Interviewer: The target is VapC, a bacterial ribonuclease, and the binder is a nanobody.

Target sequence: MAGILLDTSALYAIADRDDKWHKGMVDAVGGRAGDRIVPVSVLVESCYLVSTYLGVAAERRLVRAVIGGDFLLEGLNLRDLERAEAVLQKYADANIGFVDASIVAVAERLKVRTIATTDRRHFQLFRPKHCSTFELLP

Starting nanobody: QVQLVESGGGLVQPGGSLRLSCVDSRSTSRYREKNWYRQAPGKERELVAALDPDGITNYADSVKGRFTISRDNAKNTVYLQMRDLKPEDTAVYYCNLEGILVPAWSPWGQGTQVTVSS

Where is the site?

Designer: It combines hydrophobic target residues, including Ile14, Val26 and Phe71, with a loop carrying Gly68 and Asp70. The nanobody approaches mainly through its CDR1 and CDR3 loops. Numbering runs sequentially along each chain, without an antibody scheme. All structures and binding outcomes here are computed predictions, not measurements.

Interviewer: Is binding better after Arg26Lys and Leu101Phe in the nanobody?

Designer: No, it's predicted to be worse. Arg26 in CDR1 has no lasting contact, but Leu101 in CDR3 nestles among the target's Ile14, Ala65 and Phe71. The mutant can't be placed reliably, so crowding by the larger ring is only a guess.

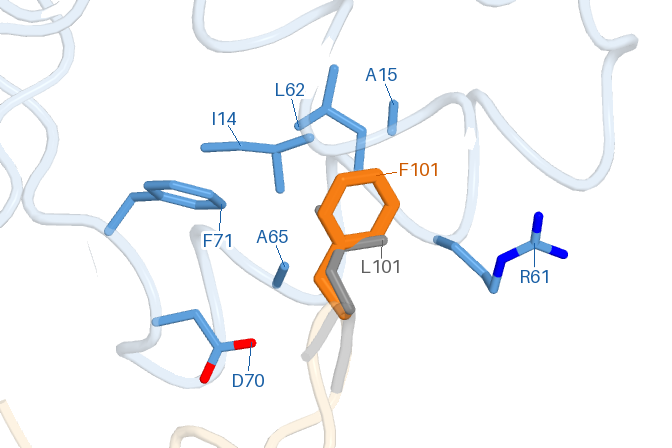
Leu101Phe near the target's Ile14, Ala65 and Phe71, with the old side chain gray, the new one orange and target residues blue. Only one of the repeated predictions is pictured each time, with dashes for its possible hydrogen bonds; some don't hold up in repeat predictions, and the text doesn't count them.

Interviewer: Would Val102Ile with Trp105Gln bind more weakly than the baseline, or more strongly?

Designer: More strongly, by prediction, so both CDR3 mutations stay. Gln105 gives up tryptophan's contacts, but the pose shifts and Ile102 takes over the target's Ile14, Arg36 and Phe71, which may compensate. The binder's Asp54 gains a salt bridge to target Arg64, while the binder's Arg32 loses one to target Asp70.

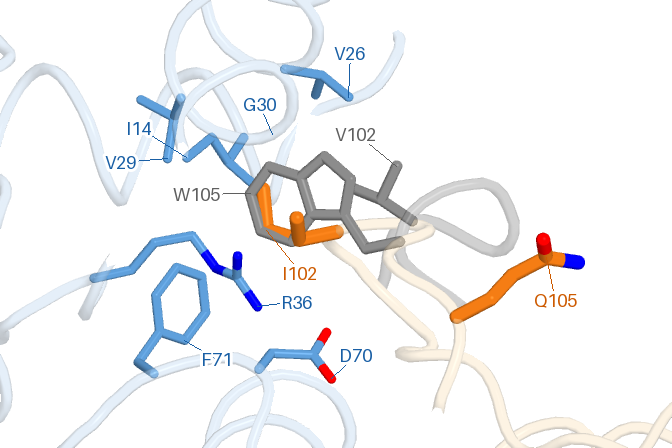
Val102Ile and Trp105Gln with the target's Ile14, Arg36, Asp70 and Phe71.

Interviewer: Tell me whether Thr28Val with Ile102Val leaves binding better or worse.

Designer: Worse, as modelled. Binder position 28 only grazes the target either way. Val102 keeps isoleucine's partners, including the backbone hydrogen bond to target Asp70. Being a carbon smaller, it may fill the space less well, though the contacts don't show why binding suffers.

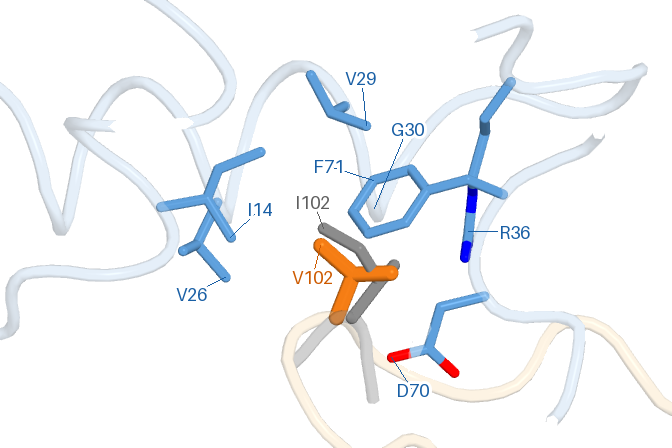
Ile102Val beside the target's Ile14, Arg36, Asp70 and Phe71.

Interviewer: Do Gly99His and Leu101Lys make the association less stable?

Designer: Yes, far less stable in the prediction, with no trustworthy pose. In CDR3, Gly99 brushes target Asp70, and Leu101 lies against the target's Ile14, Arg61, Leu62 and Ala65. Lysine would bring positive charge into a greasy patch beside an arginine, and histidine may not fit.

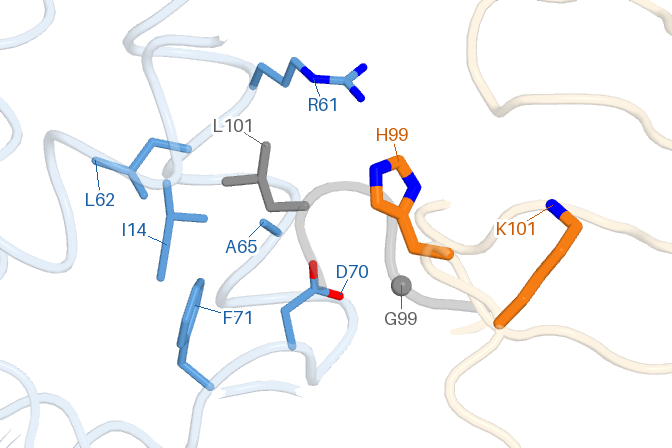
Leu101Lys and Gly99His laid onto the earlier pose, near the target's Ile14, Arg61 and Asp70.

Interviewer: Will the target be bound less tightly after Arg32Glu, Asp54Glu and Gly99Ala?

Designer: Yes, much less tightly is the expectation, and the pose is uncertain. In the baseline, the binder's Arg32 hydrogen-bonds to the backbone of target Gly68, and Asp54 in CDR2 pairs with target Arg64. Glutamate can't replace arginine as a donor, so the charge reversal is a plausible cause, though it isn't isolated.

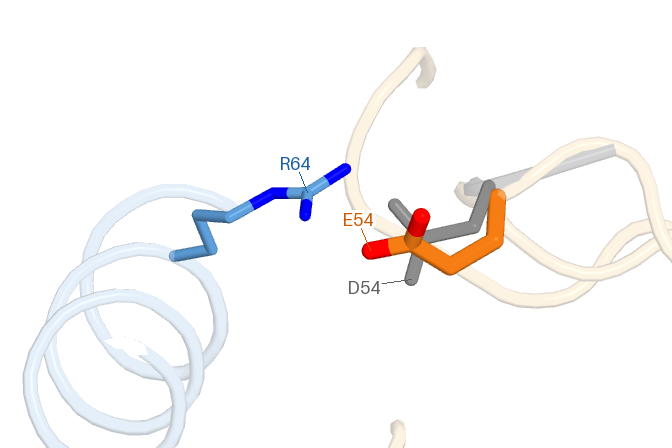
Asp54Glu laid onto the earlier pose, with the target's Arg64.

Interviewer: After Tyr31Phe and Gly99Ile, does the nanobody bind more or less avidly?

Designer: Far less avidly, the prediction suggests, and no dependable pose emerges. Tyr31 in CDR1 rests on the target's Arg64 and Ile67. Phenylalanine keeps that ring, whereas isoleucine adds branched bulk beside target Asp70. I suspect the bulk, but the lost hydroxyl could matter too.

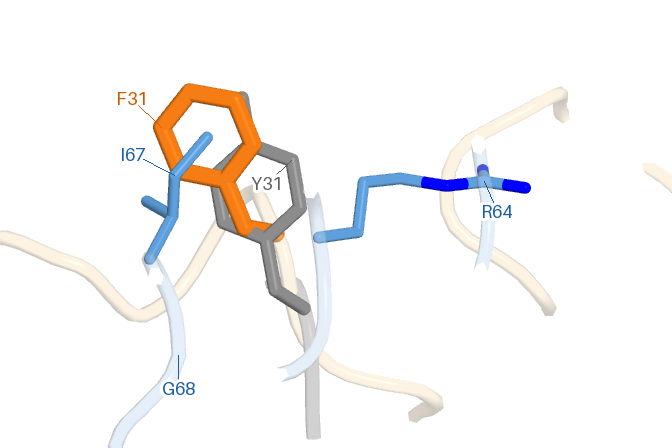
Tyr31Phe with the target's Arg64, Ile67 and Gly68.

Interviewer: Is binding better after Glu33Pro, Asp52Thr and Ile102Val, or not?

Designer: It's predicted to be far worse. Binder positions 33 and 52 make no persistent contact before or after. Val102 keeps most of isoleucine's packing, but the binder's Asp54 loses its bridge to target Arg64. Proline restricts the backbone and might distort CDR1, which the contacts alone can't establish.

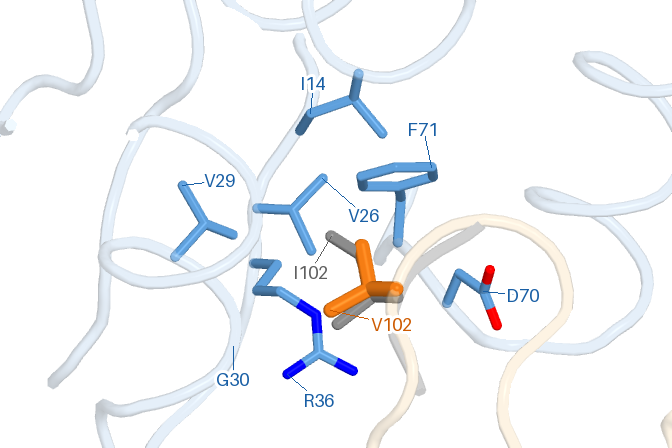
Ile102Val among the target's Ile14, Arg36 and Phe71.

Interviewer: Would a mutant with Thr28Val, Gly99Ser and Gln105Trp be a weaker binder, or a stronger one?

Designer: Stronger, as computed, and it becomes the baseline. Ser99 hydrogen-bonds to target Asp70, which glycine only skims. The restored Trp105 spreads over the target's Ile14, Val29, Arg36 and Phe71 and hydrogen-bonds to its Val26 backbone. Val28 settles on target Gly68. The pose shifts, bringing the binder's Gln1 to target Gly34 and Asp35 and breaking the bridge to target Arg64. No single mutation can claim the gain.

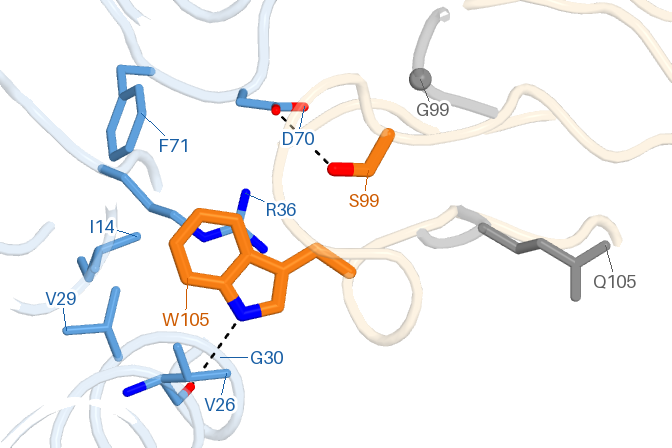
Gln105Trp and Gly99Ser near the target's Val26, Asp70 and Phe71, with the old binder laid onto the new pose.

Interviewer: Do Asp52Thr, Ile102Val and Ala104Glu leave binding better or worse?

Designer: Neither; predicted binding is about equal, so the baseline stands. Val102 keeps target Val26 but loses target Ile14. Glu104 now leans on that same valine, which alanine doesn't do, while the binder's Trp105 stops packing there. The gains and losses may cancel.

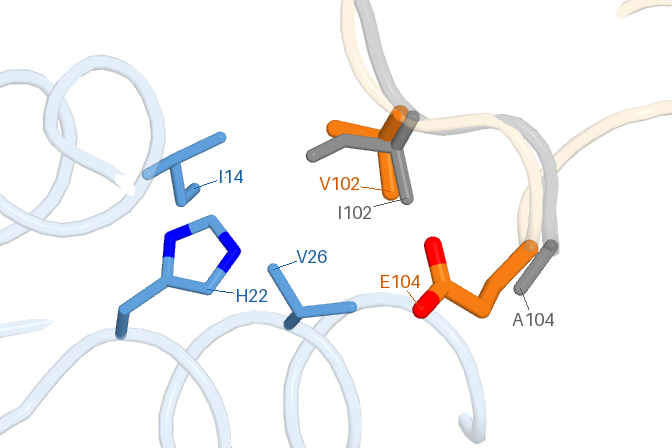
Ile102Val and Ala104Glu with the target's Ile14, His22 and Val26.

Interviewer: Do Lys34Arg, Ser99Arg and Ile102Val destabilize the association?

Designer: Yes, greatly, according to the prediction, which finds no reliable pose. The binder's Lys34 has no regular partner, and Val102 appears tolerable in the previous mutant. That points tentatively to Arg99, perhaps too long for serine's place beside target Asp70 despite the complementary charge.

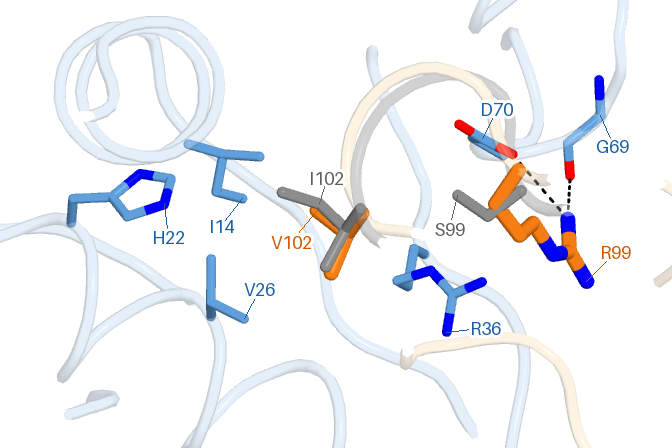
Ile102Val and Ser99Arg near the target's Val26, Arg36 and Asp70.

Interviewer: Will the target be held less tightly after Glu33Val and Asp52Thr?

Designer: No, more tightly, as modelled, and both are kept. Neither position, in CDR1 and CDR2 respectively, steadily touches the target before or after, so contacts don't explain it. Replacing acids with neutral, branched residues might settle the loops or improve the overall charge.

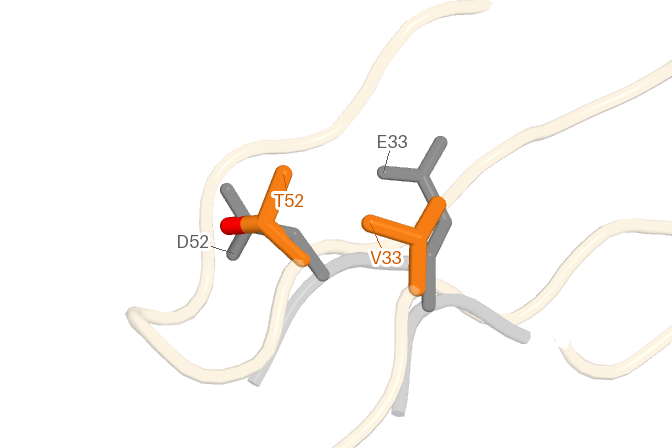
Glu33Val and Asp52Thr, with no target residue close enough to draw.

Interviewer: After Ile102Ser and Trp105Phe, is binding more or less avid?

Designer: Much less avid, by prediction. Ser102 loses isoleucine's contact with target Ile14. Phe105 covers much of tryptophan's patch but leaves target Val26, and it has no ring NH to donate a hydrogen bond. The bond from binder Ser99 to target Asp70 also goes. Both smaller side chains probably cover this surface less well.

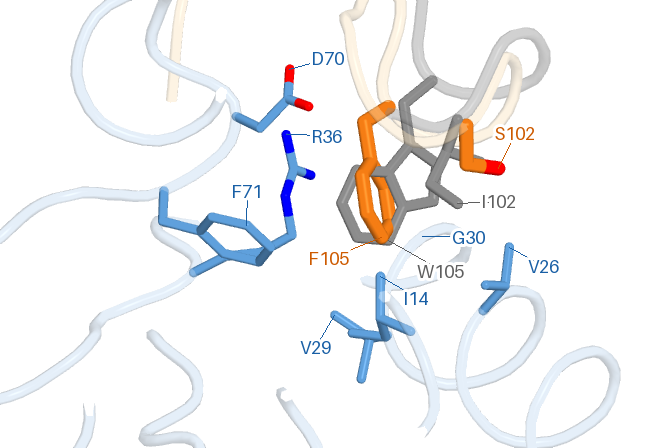
Trp105Phe and Ile102Ser with the target's Ile14, Val26 and Phe71.

Interviewer: Is binding better with Leu101Asp and Trp105Asp?

Designer: No, it's computed to be far worse, without a credible pose. Both original side chains cover nonpolar surface around target Phe71. Burying carboxylates there would cost them their water and put negative charge near target Asp70, which likely explains the drop.

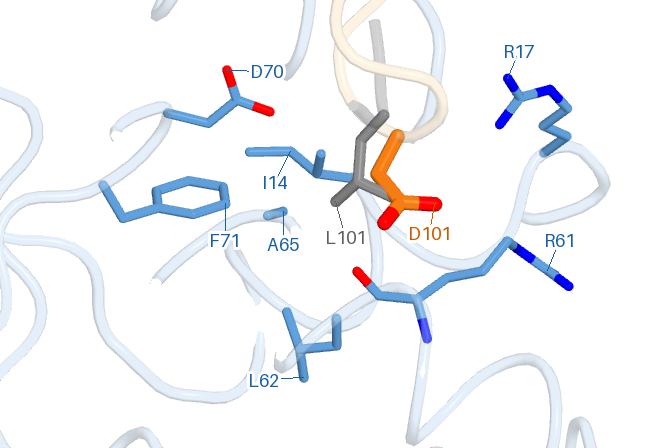
Leu101Asp near the target's Ile14, Arg61, Asp70 and Phe71.

Interviewer: Would Arg26Tyr, Arg32Ser and Ser99Arg make binding weaker or stronger?

Designer: Far weaker, the prediction says. In the baseline, the binder's Arg26 and Arg32 form salt bridges with target Asp35 and Asp70 respectively, and both bridges vanish. Tyr26 finds target Gly69 and Leu72. Arg99 bonds to the target backbone at Gly68 and Gly69, but sits near the target's Arg36, a like charge. The new contacts apparently don't repay those costs.

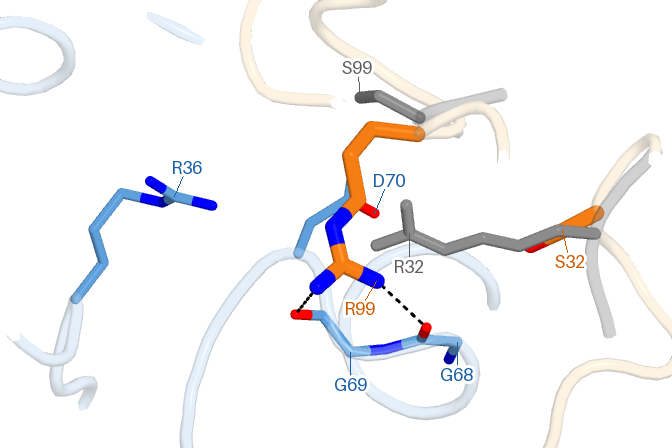
Ser99Arg and Arg32Ser with the target's Arg36, Gly68, Gly69 and Asp70.

Interviewer: Tell me whether Ser99Ala with Leu101Ser binds better or worse than the baseline.

Designer: Worse, in the prediction. Ala99 lacks the hydroxyl that bonds to target Asp70. Ser101 adds a hydrogen bond to that aspartate but gives up leucine's packing against the target's Arg61, Ala65 and Phe71, seemingly a poor exchange.

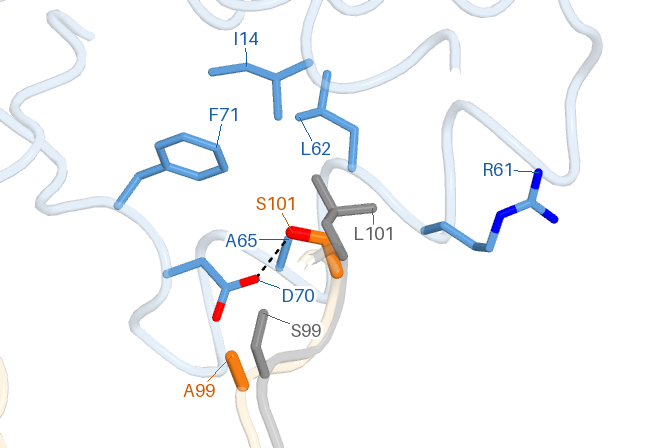
Leu101Ser and Ser99Ala beside the target's Arg61, Ala65, Asp70 and Phe71.

Interviewer: Which design comes out best overall?

Designer: The one carrying Thr28Val, Glu33Val, Asp52Thr, Gly99Ser and Val102Ile, with Trp105 restored. It is predicted to bind far better than the start, and its interface is modelled with confidence.

Its sequence: QVQLVESGGGLVQPGGSLRLSCVDSRSVSRYRVKNWYRQAPGKERELVAALTPDGITNYADSVKGRFTISRDNAKNTVYLQMRDLKPEDTAVYYCNLESILIPAWSPWGQGTQVTVSS

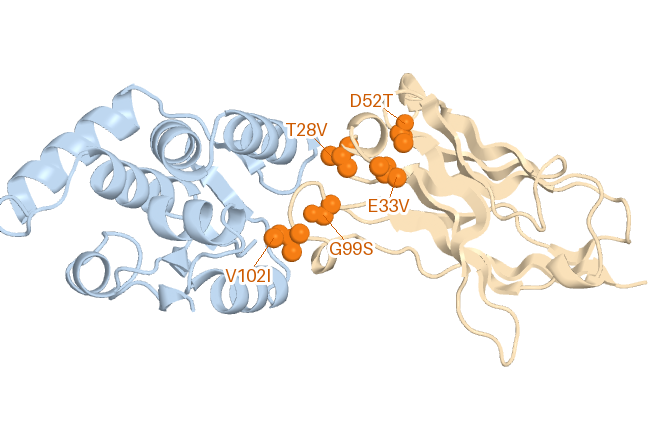
The whole final complex, with the target pale blue, the binder pale orange and side chains that differ from the start as orange spheres.

Interviewer: So what does this target want from a binder?

Designer: The predictions favor a hydrophobic CDR3, although the mutations come in groups, so each preference is an inference. They favor leucine at 101 against the target's Ala65 and Phe71, isoleucine at 102, where valine is sometimes tolerated, and tryptophan at 105 over the target's Ile14 and Val26, though a shifted pose manages with glutamine.

Target Asp70 is the polar anchor, held by the binder's small Ser99, its positive Arg32 and the backbone of its Ile100 and Leu101. Around the edge, the binder's Val28 and Tyr31 cover target Gly68, and the binder's Gln1 and Arg26 reach target Asp35. Away from the contacts, valine at 33 and threonine at 52 are favored together.

In the binder, the predictions argue against bulk at 99, charged or small polar residues at 101 and probably a ring there too, shrinking 102 and 105 together, proline at 33, and giving up the arginine at 32.